Q: A tryptophan sits on a helix in the target site, with valine, alanine and leucine side chains nearby. The protein is subunit IIB of a PTS sugar transporter from Salmonella enterica, and the binder is a nanobody.

Target sequence: MIKLVRIDYRLLHGQVVFAWTRALDIDHIIVANANAAGDAFVSMSLSLAKPAGVSLDIITVEQAAEKLTSGKLDHKKVMVVLGNTAETLAFVEKVPGISVINYGSKKKKEGAQQFGKAIY

Starting nanobody: QVQLVETGGGLVQPGGSLKLSCAASGSTSGIIYIGWYRQAPGKQRELVATMFSNGTTYSEDSVKGRFTISRDNAKNTVYLQMNSLKPEDTAVYYCNAVVKRRGLEEYWGQGTQVTVSS

A model of the two together, with the target as the first chain:
Amino acid sequence: MIKLVRIDYRLLHGQVVFAWTRALDIDHIIVANANAAGDAFVSMSLSLAKPAGVSLDIITVEQAAEKLTSGKLDHKKVMVVLGNTAETLAFVEKVPGISVINYGSKKKKEGAQQFGKAIY
Amino acid sequence: QVQLVETGGGLVQPGGSLKLSCAASGSTSGIIYIGWYRQAPGKQRELVATMFSNGTTYSEDSVKGRFTISRDNAKNTVYLQMNSLKPEDTAVYYCNAVVKRRGLEEYWGQGTQVTVSS
């Protein structure tokens, strides 16, 4: 079950990721990011940043949506992390029922586009 | 239901200080996160600083050392102390709360204007 969807260009920003993991009793993290999924060095760096005792998937948005809609993760407390606005839009189009998106750090040149109810 | 009200905005000269307040009312017992965000005209809303219910805080690099997030021990107000203000800090500042019940609920305040002008 998805407990939080978060956008942060750093993907797994240590102290903040730890705080959310504890607050929501997260046991599985999905990093939904095409660049990270396709780059072994980026994937390895992210794996070193994960909280202890928490499993991690580093996959594409399409793979994340398939996994989350399949029922395979229904018993898990899942945090989904996205790195940019384009992939966040693609994710929320594919996965119904997303009502809260927590905004972390953004690169300055992403523009003024907003997502979900959180930005109204 | 939670209501958030920001106060303390205004016009200030470069180098000056302001203290913003985010007062929460209603069913506040489930608040696990308070975030300060800001939005300048024509720009995307950006994170400034956060406070979790366990006391963990975070400030963005652009404001680190100048802005300090804190809370009142009466538990319903979070503050943003803003020092050494610069023109680029000019924005509407918003308070965001995330509340845990069965699932997550999210609330935003209406915003308070901060203008830093020489």

How should I read the results?

A: All structures and outcomes here are computed predictions, and none is measured. Numbering is sequential along each chain, with no antibody scheme. Each design mutates the baseline, the best sequence so far, and is compared with it.

Q: The first mutation is Y33F. The binder's Tyr33, in CDR1, rests against that tryptophan, the target's Trp20. Is it correct to say that the variant outperforms the baseline?

A: No, it is predicted to underperform badly, with no reliable placement on the target. Phenylalanine keeps the ring and loses only the hydroxyl, so that group may matter, although Tyr33 shows no hydrogen bond to the target that would explain why.

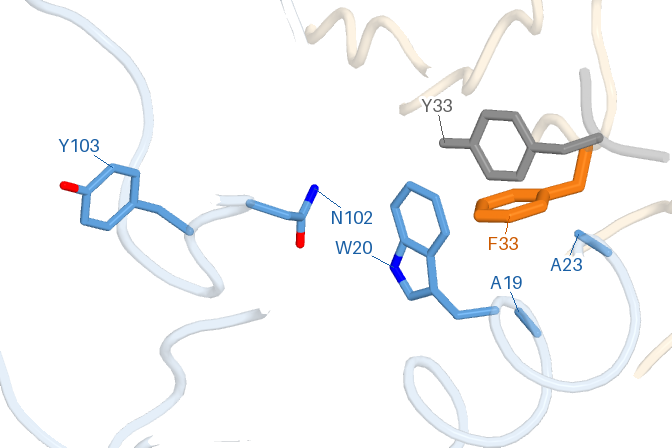
Y33F near the target's Trp20, Asn102 and Tyr103, with the old side chain gray, the new one orange and target residues blue. Only one of the repeated predictions is pictured each time, with dashes for its possible hydrogen bonds; some don't hold up in repeat predictions, and the text doesn't count them.

Q: Next is I32R+Y58F+E106D. The binder's Ile32 touches the target's Trp20, Ala23 and Leu24. Tyr58, in CDR2, hydrogen-bonds to the target's Arg10 and meets His13 and Val16, while Glu106, in CDR3, lies against its Val100 and Ala118. How would you describe the impact on binding?

A: Strongly negative, the prediction says, and no dependable complex emerges. Arginine brings charge to a hydrophobic patch and phenylalanine cannot make the bond to Arg10, but neither can be singled out.

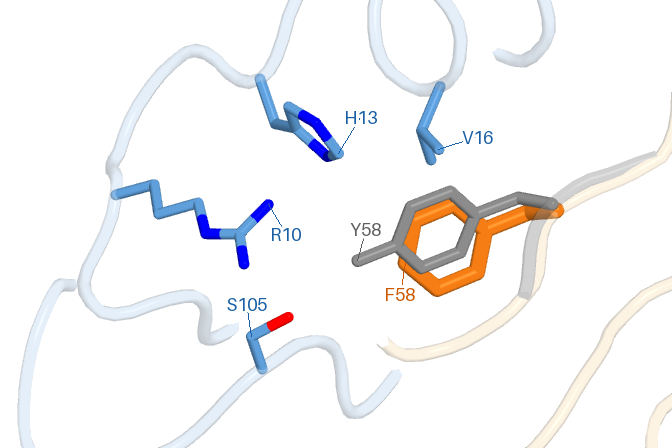
Y58F overlaid on the baseline pose, with the target's Arg10, His13 and Val16.

Q: In Y33W+F52V+K100G, the binder gives up Tyr33 on Trp20, CDR2's Phe52 on the target's Val16, Ala19 and Trp20, and CDR3's Lys100, which grazes Ala23 and Leu24. Does this compromise recognition?

A: Yes, predicted recognition suffers severely, and the docking becomes uncertain. Tryptophan may crowd the helix, valine may cover too little of it, and glycine may loosen the loop.

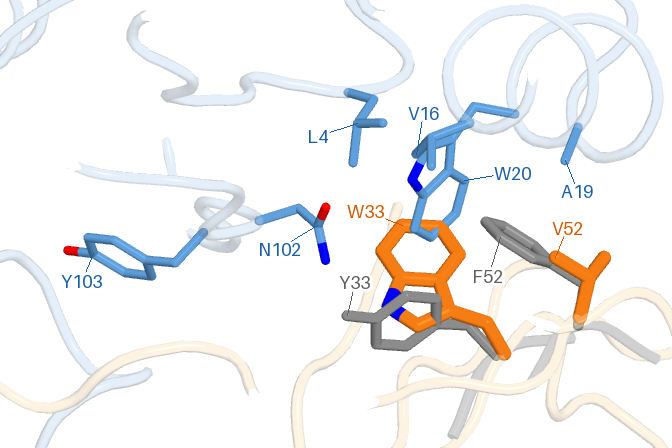
F52V and Y33W overlaid on the baseline pose, near the target's Val16, Ala19 and Trp20.

Q: Y33L puts leucine where the binder's tyrosine meets Trp20. Does this variant outperform the baseline?

A: No, it is predicted to fall far short and finds no convincing position. Leucine lacks both the flat ring and the hydroxyl, so hydrophobicity alone seems insufficient here.

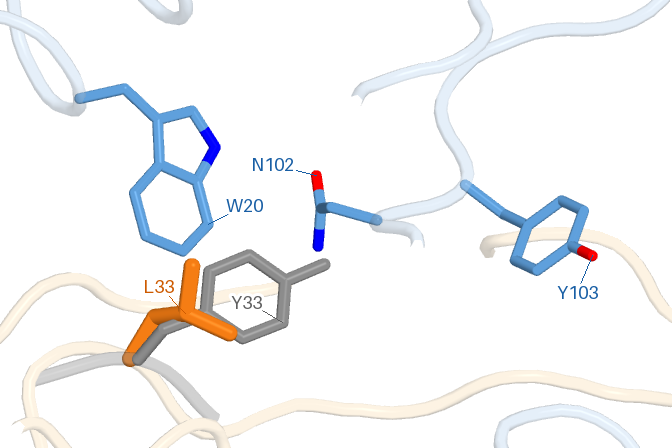
Y33L overlaid on the baseline pose, beside the target's Trp20 and Asn102.

Q: F52L+Y58Q replaces two CDR2 rings, Phe52 over the Trp20 helix and Tyr58 by the target's Arg10, His13 and Val16. What is the impact on binding?

A: Very negative, as modelled, with no trustworthy interface to inspect. Losing both rings may leave Val16 poorly covered, though either mutation could be responsible.

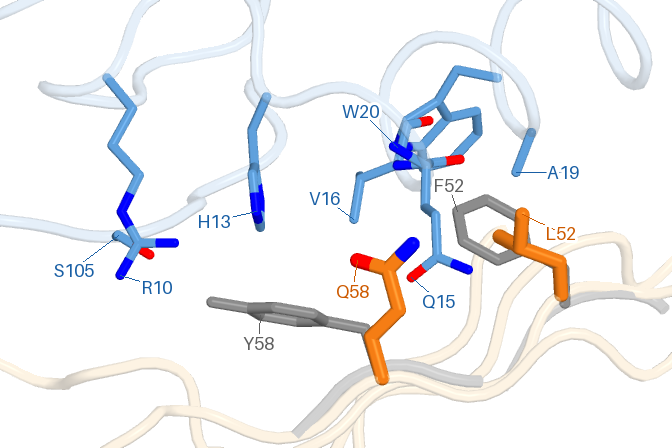
Y58Q and F52L overlaid on the baseline pose, with the target's Arg10, Val16 and Trp20.

Q: Y58D+L104M changes Tyr58, with its bond to Arg10 and contacts with His13 and Val16, and CDR3's Leu104, which leans on the target's Leu24. Is recognition compromised?

A: No, predicted recognition improves greatly, and this becomes the baseline. Met104 still meets Leu24, while Asp58 keeps only the Val16 contact. A small acid may suit the neighborhood of the positively charged Arg10, but no salt bridge from Asp58 appears. The contacts don't explain the gain, and the mutations share the credit.

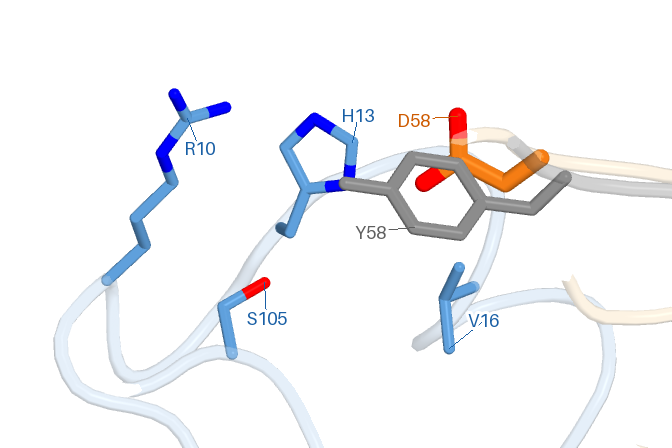
Y58D among the target's Arg10, His13, Val16 and Ser105.

Q: F52I+D58K alters the binder's Phe52, on Val16, Ala19 and Trp20, and its new Asp58, on Val16. Is it fair to say this beats the baseline?

A: No, it is expected to do much worse, and its orientation is unresolved. Lysine could be repelled by the target's Arg10, and branched isoleucine may fit the helix less well than a flat ring.

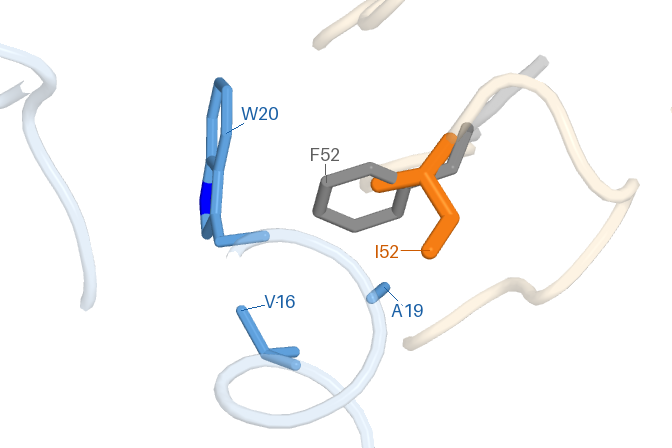
F52I overlaid on the baseline pose, facing the target's Val16, Ala19 and Trp20.

Q: V98I lengthens the binder's Val98, a CDR3 residue touching Trp20. How would you describe its effect on binding?

A: Sharply negative, by the prediction, with no credible bound arrangement. The extra carbon may be hard to accommodate in this particular sequence, though no contacts are available to confirm it.

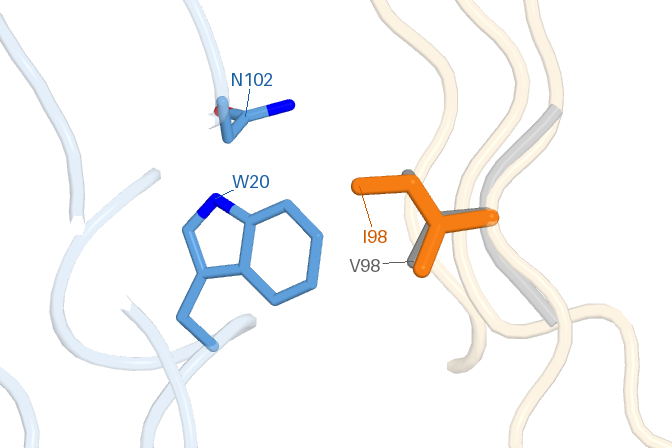
V98I overlaid on the baseline pose, next to the target's Trp20 and Asn102.

Q: Y33F returns on the baseline carrying Asp58 and Met104, where Tyr33 still lies against Trp20. Does it compromise recognition?

A: Yes, heavily, in the prediction. The nanobody again has no well-defined position, which strengthens the inference that the hydroxyl matters.

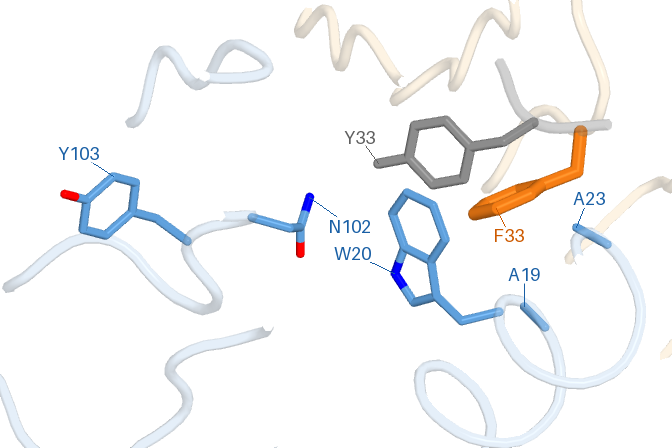
Y33F with the target's Ala19, Trp20, Ala23 and Asn102.

Q: Y33D+F52E puts acids in place of the binder's Tyr33 and Phe52, both in contact with Trp20. Would you say it outperforms the baseline?

A: No, it is predicted to trail by a wide margin, without a reliable complex. Carboxylates are costly to strip of water, and the target's Val16, Ala19 and Trp20 probably offer little in return.

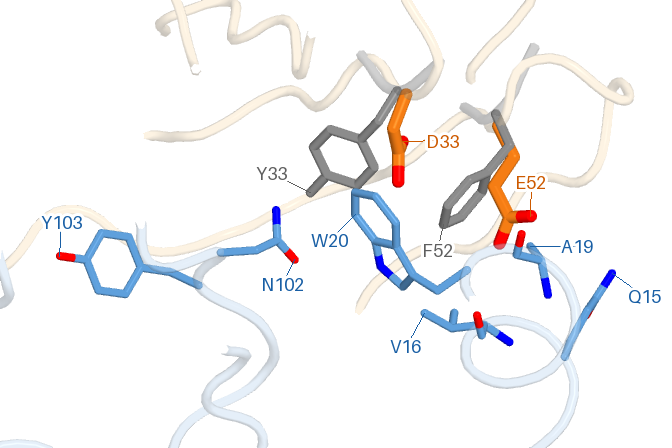
Y33D and F52E overlaid on the baseline pose, around the target's Val16, Ala19 and Trp20.

Q: Y33L also comes back on this baseline, removing the tyrosine beside Trp20. What is its impact on binding?

A: Strongly negative, according to the model, which cannot place it with confidence. The mutations at 58 and 104 apparently do not make up for losing the tyrosine.

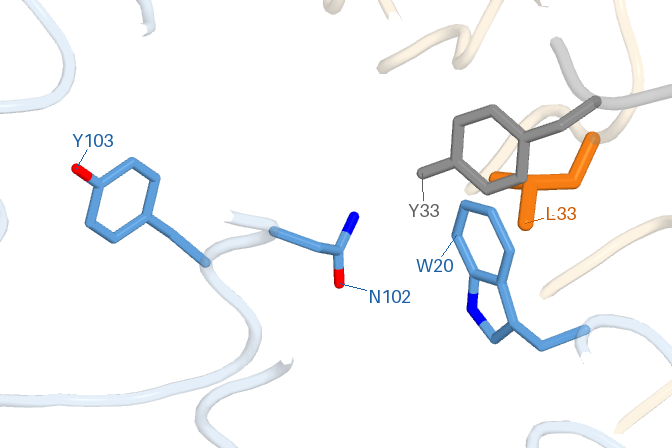
Y33L near the target's Trp20, Asn102 and Tyr103.

Q: N54E changes the binder's Asn54, a CDR2 residue with no lasting target contact. Does recognition suffer?

A: Yes, the predicted loss is large, and no clear binding mode remains. The contacts don't account for it. Asparagine often supports tight turns, so the loop carrying Phe52 may be disturbed.

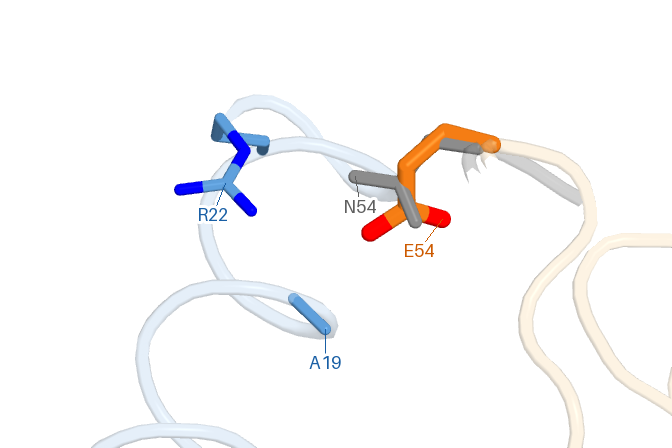
N54E overlaid on the baseline pose, with the target's Ala19 and Arg22.

Q: Now I32V+F52Q+T56S. The binder's Ile32 touches the target's Trp20 and Leu24, Phe52 covers Val16, Ala19 and Trp20, and Thr56 meets Gln15 and Ala19. Is this variant ahead of the baseline?

A: No, it is predicted to be far behind, and its placement is doubtful. Each mutation removes nonpolar surface facing the same helix, so their combined effect is a plausible cause.

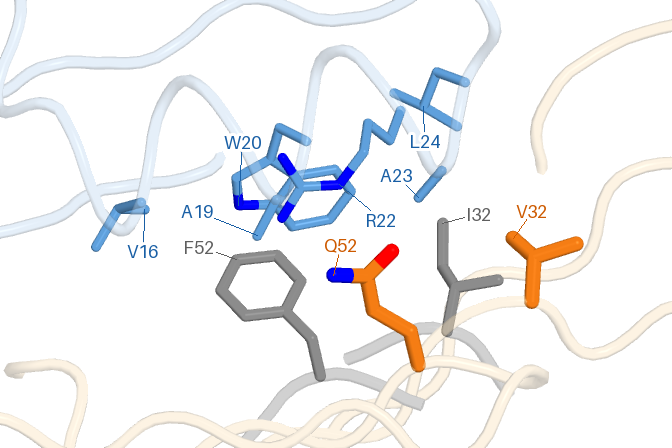
F52Q and I32V along the target's Val16, Ala19, Trp20 and Leu24.

Q: V98I+M104L+E105L lies entirely in CDR3. Val98 touches the target's Trp20, Met104 touches its Leu24, and Glu105 has no persistent contact. How would you describe the impact on binding?

A: Positive, the prediction says, and this is the new baseline. Ile98 keeps Trp20 and reaches the target's Asn102, which Tyr33 now touches too. Leu104 stays on Leu24, and Leu105 makes no regular contact. Since V98I alone fares badly, its fit seems to depend on the accompanying mutations, perhaps through the shape of the loop.

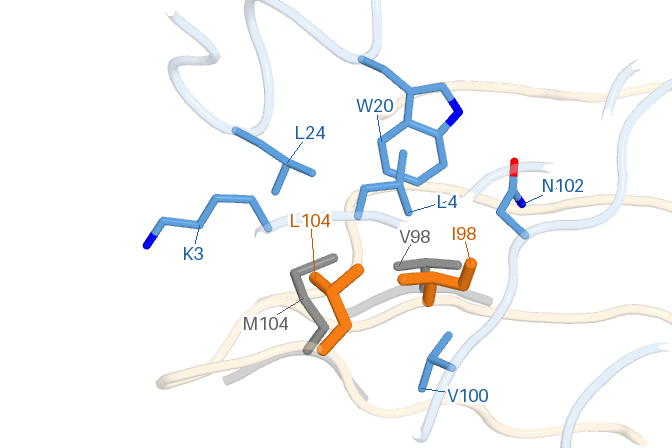
M104L and V98I with the target's Leu4, Trp20, Leu24 and Asn102.

Q: E106D shortens the binder's Glu106, which lies against the target's Val100. Does it compromise recognition?

A: No, predicted recognition improves, and the baseline now carries it. Asp106 keeps the charge and the Val100 contact, so the contacts offer no explanation, though a shorter side chain may settle more easily. This suggests that the trouble with I32R+Y58F+E106D lies in its other mutations, although the background differs.

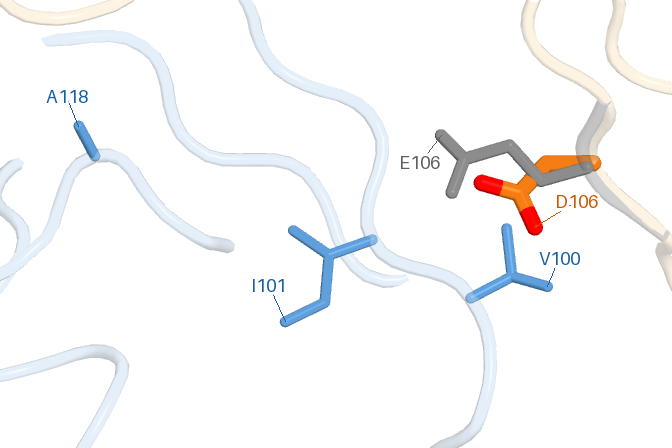
E106D beside the target's Val100, Ile101 and Ala118.

Q: L104E+L105Q replaces the binder's Leu104, now nestled against the target's Leu4, Leu24 and Val100, and Leu105, which only brushes Val100. Is it correct to say this outperforms the baseline?

A: No, it is predicted to underperform greatly, with no dependable docking. A charge in that hydrophobic cluster is the likelier cause, though L105Q may contribute.

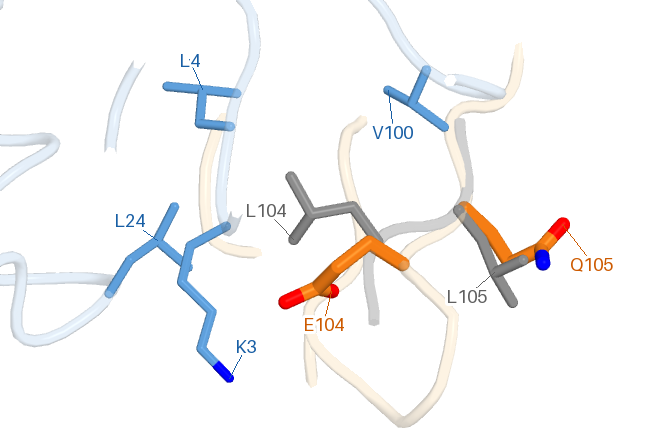
L104E and L105Q overlaid on the baseline pose, near the target's Leu4, Leu24 and Val100.

Q: Y33H substitutes histidine for the binder's Tyr33, which touches Trp20 and Asn102. What is the impact on binding?

A: Markedly negative, as computed, leaving the complex ill-defined. Histidine is aromatic and polar but shorter. Taken with phenylalanine and leucine, it suggests the position needs both tyrosine's ring and its hydroxyl.

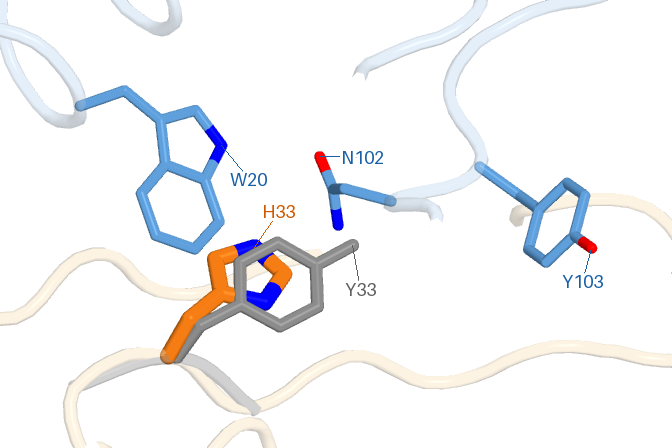
Y33H overlaid on the baseline pose, with the target's Trp20, Asn102 and Tyr103.

Q: Which design comes out best overall?

A: The one carrying Y58D+V98I+E105L+E106D, with position 104 back at leucine. It is predicted to bind far better than the start, through a confidently modelled interface.

Final nanobody: QVQLVETGGGLVQPGGSLKLSCAASGSTSGIIYIGWYRQAPGKQRELVATMFSNGTTDSEDSVKGRFTISRDNAKNTVYLQMNSLKPEDTAVYYCNAIVKRRGLLDYWGQGTQVTVSS

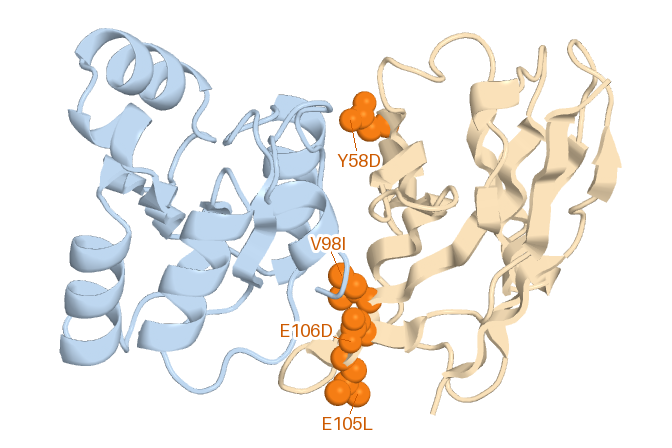
The final complex, with the target pale blue, the binder pale orange and side chains that differ from the start as orange spheres.

Q: What does this target want from a binder?

A: The predictions favor a close hydrophobic fit around the target's Trp20, supplied by the binder's Ile32, Tyr33, Phe52 and Ile98. Tyr33 tolerates none of the replacements tried. Phe52 also looks worth keeping, though it only ever changes alongside other residues, and isoleucine at 98 is favored only with its accompanying CDR3 mutations. Position 104 suits a nonpolar side chain facing the target's Leu4, Leu24 and Val100.

Around that core, the predictions favor short acids at the binder's 58 and 106. In the final model, Asp58 hydrogen-bonds to the target's His13, and framework Glu60 forms a salt bridge with its Arg10. The binder's Tyr37 bonds to the backbone of the target's Tyr103, and Gln44 and Arg45 to the target's Lys106, though these framework positions go untested.

The predictions argue against putting charge into the hydrophobic core, trimming the side chains that face the Trp20 helix, and assuming that a residue without target contacts, such as the binder's Asn54, is free to change.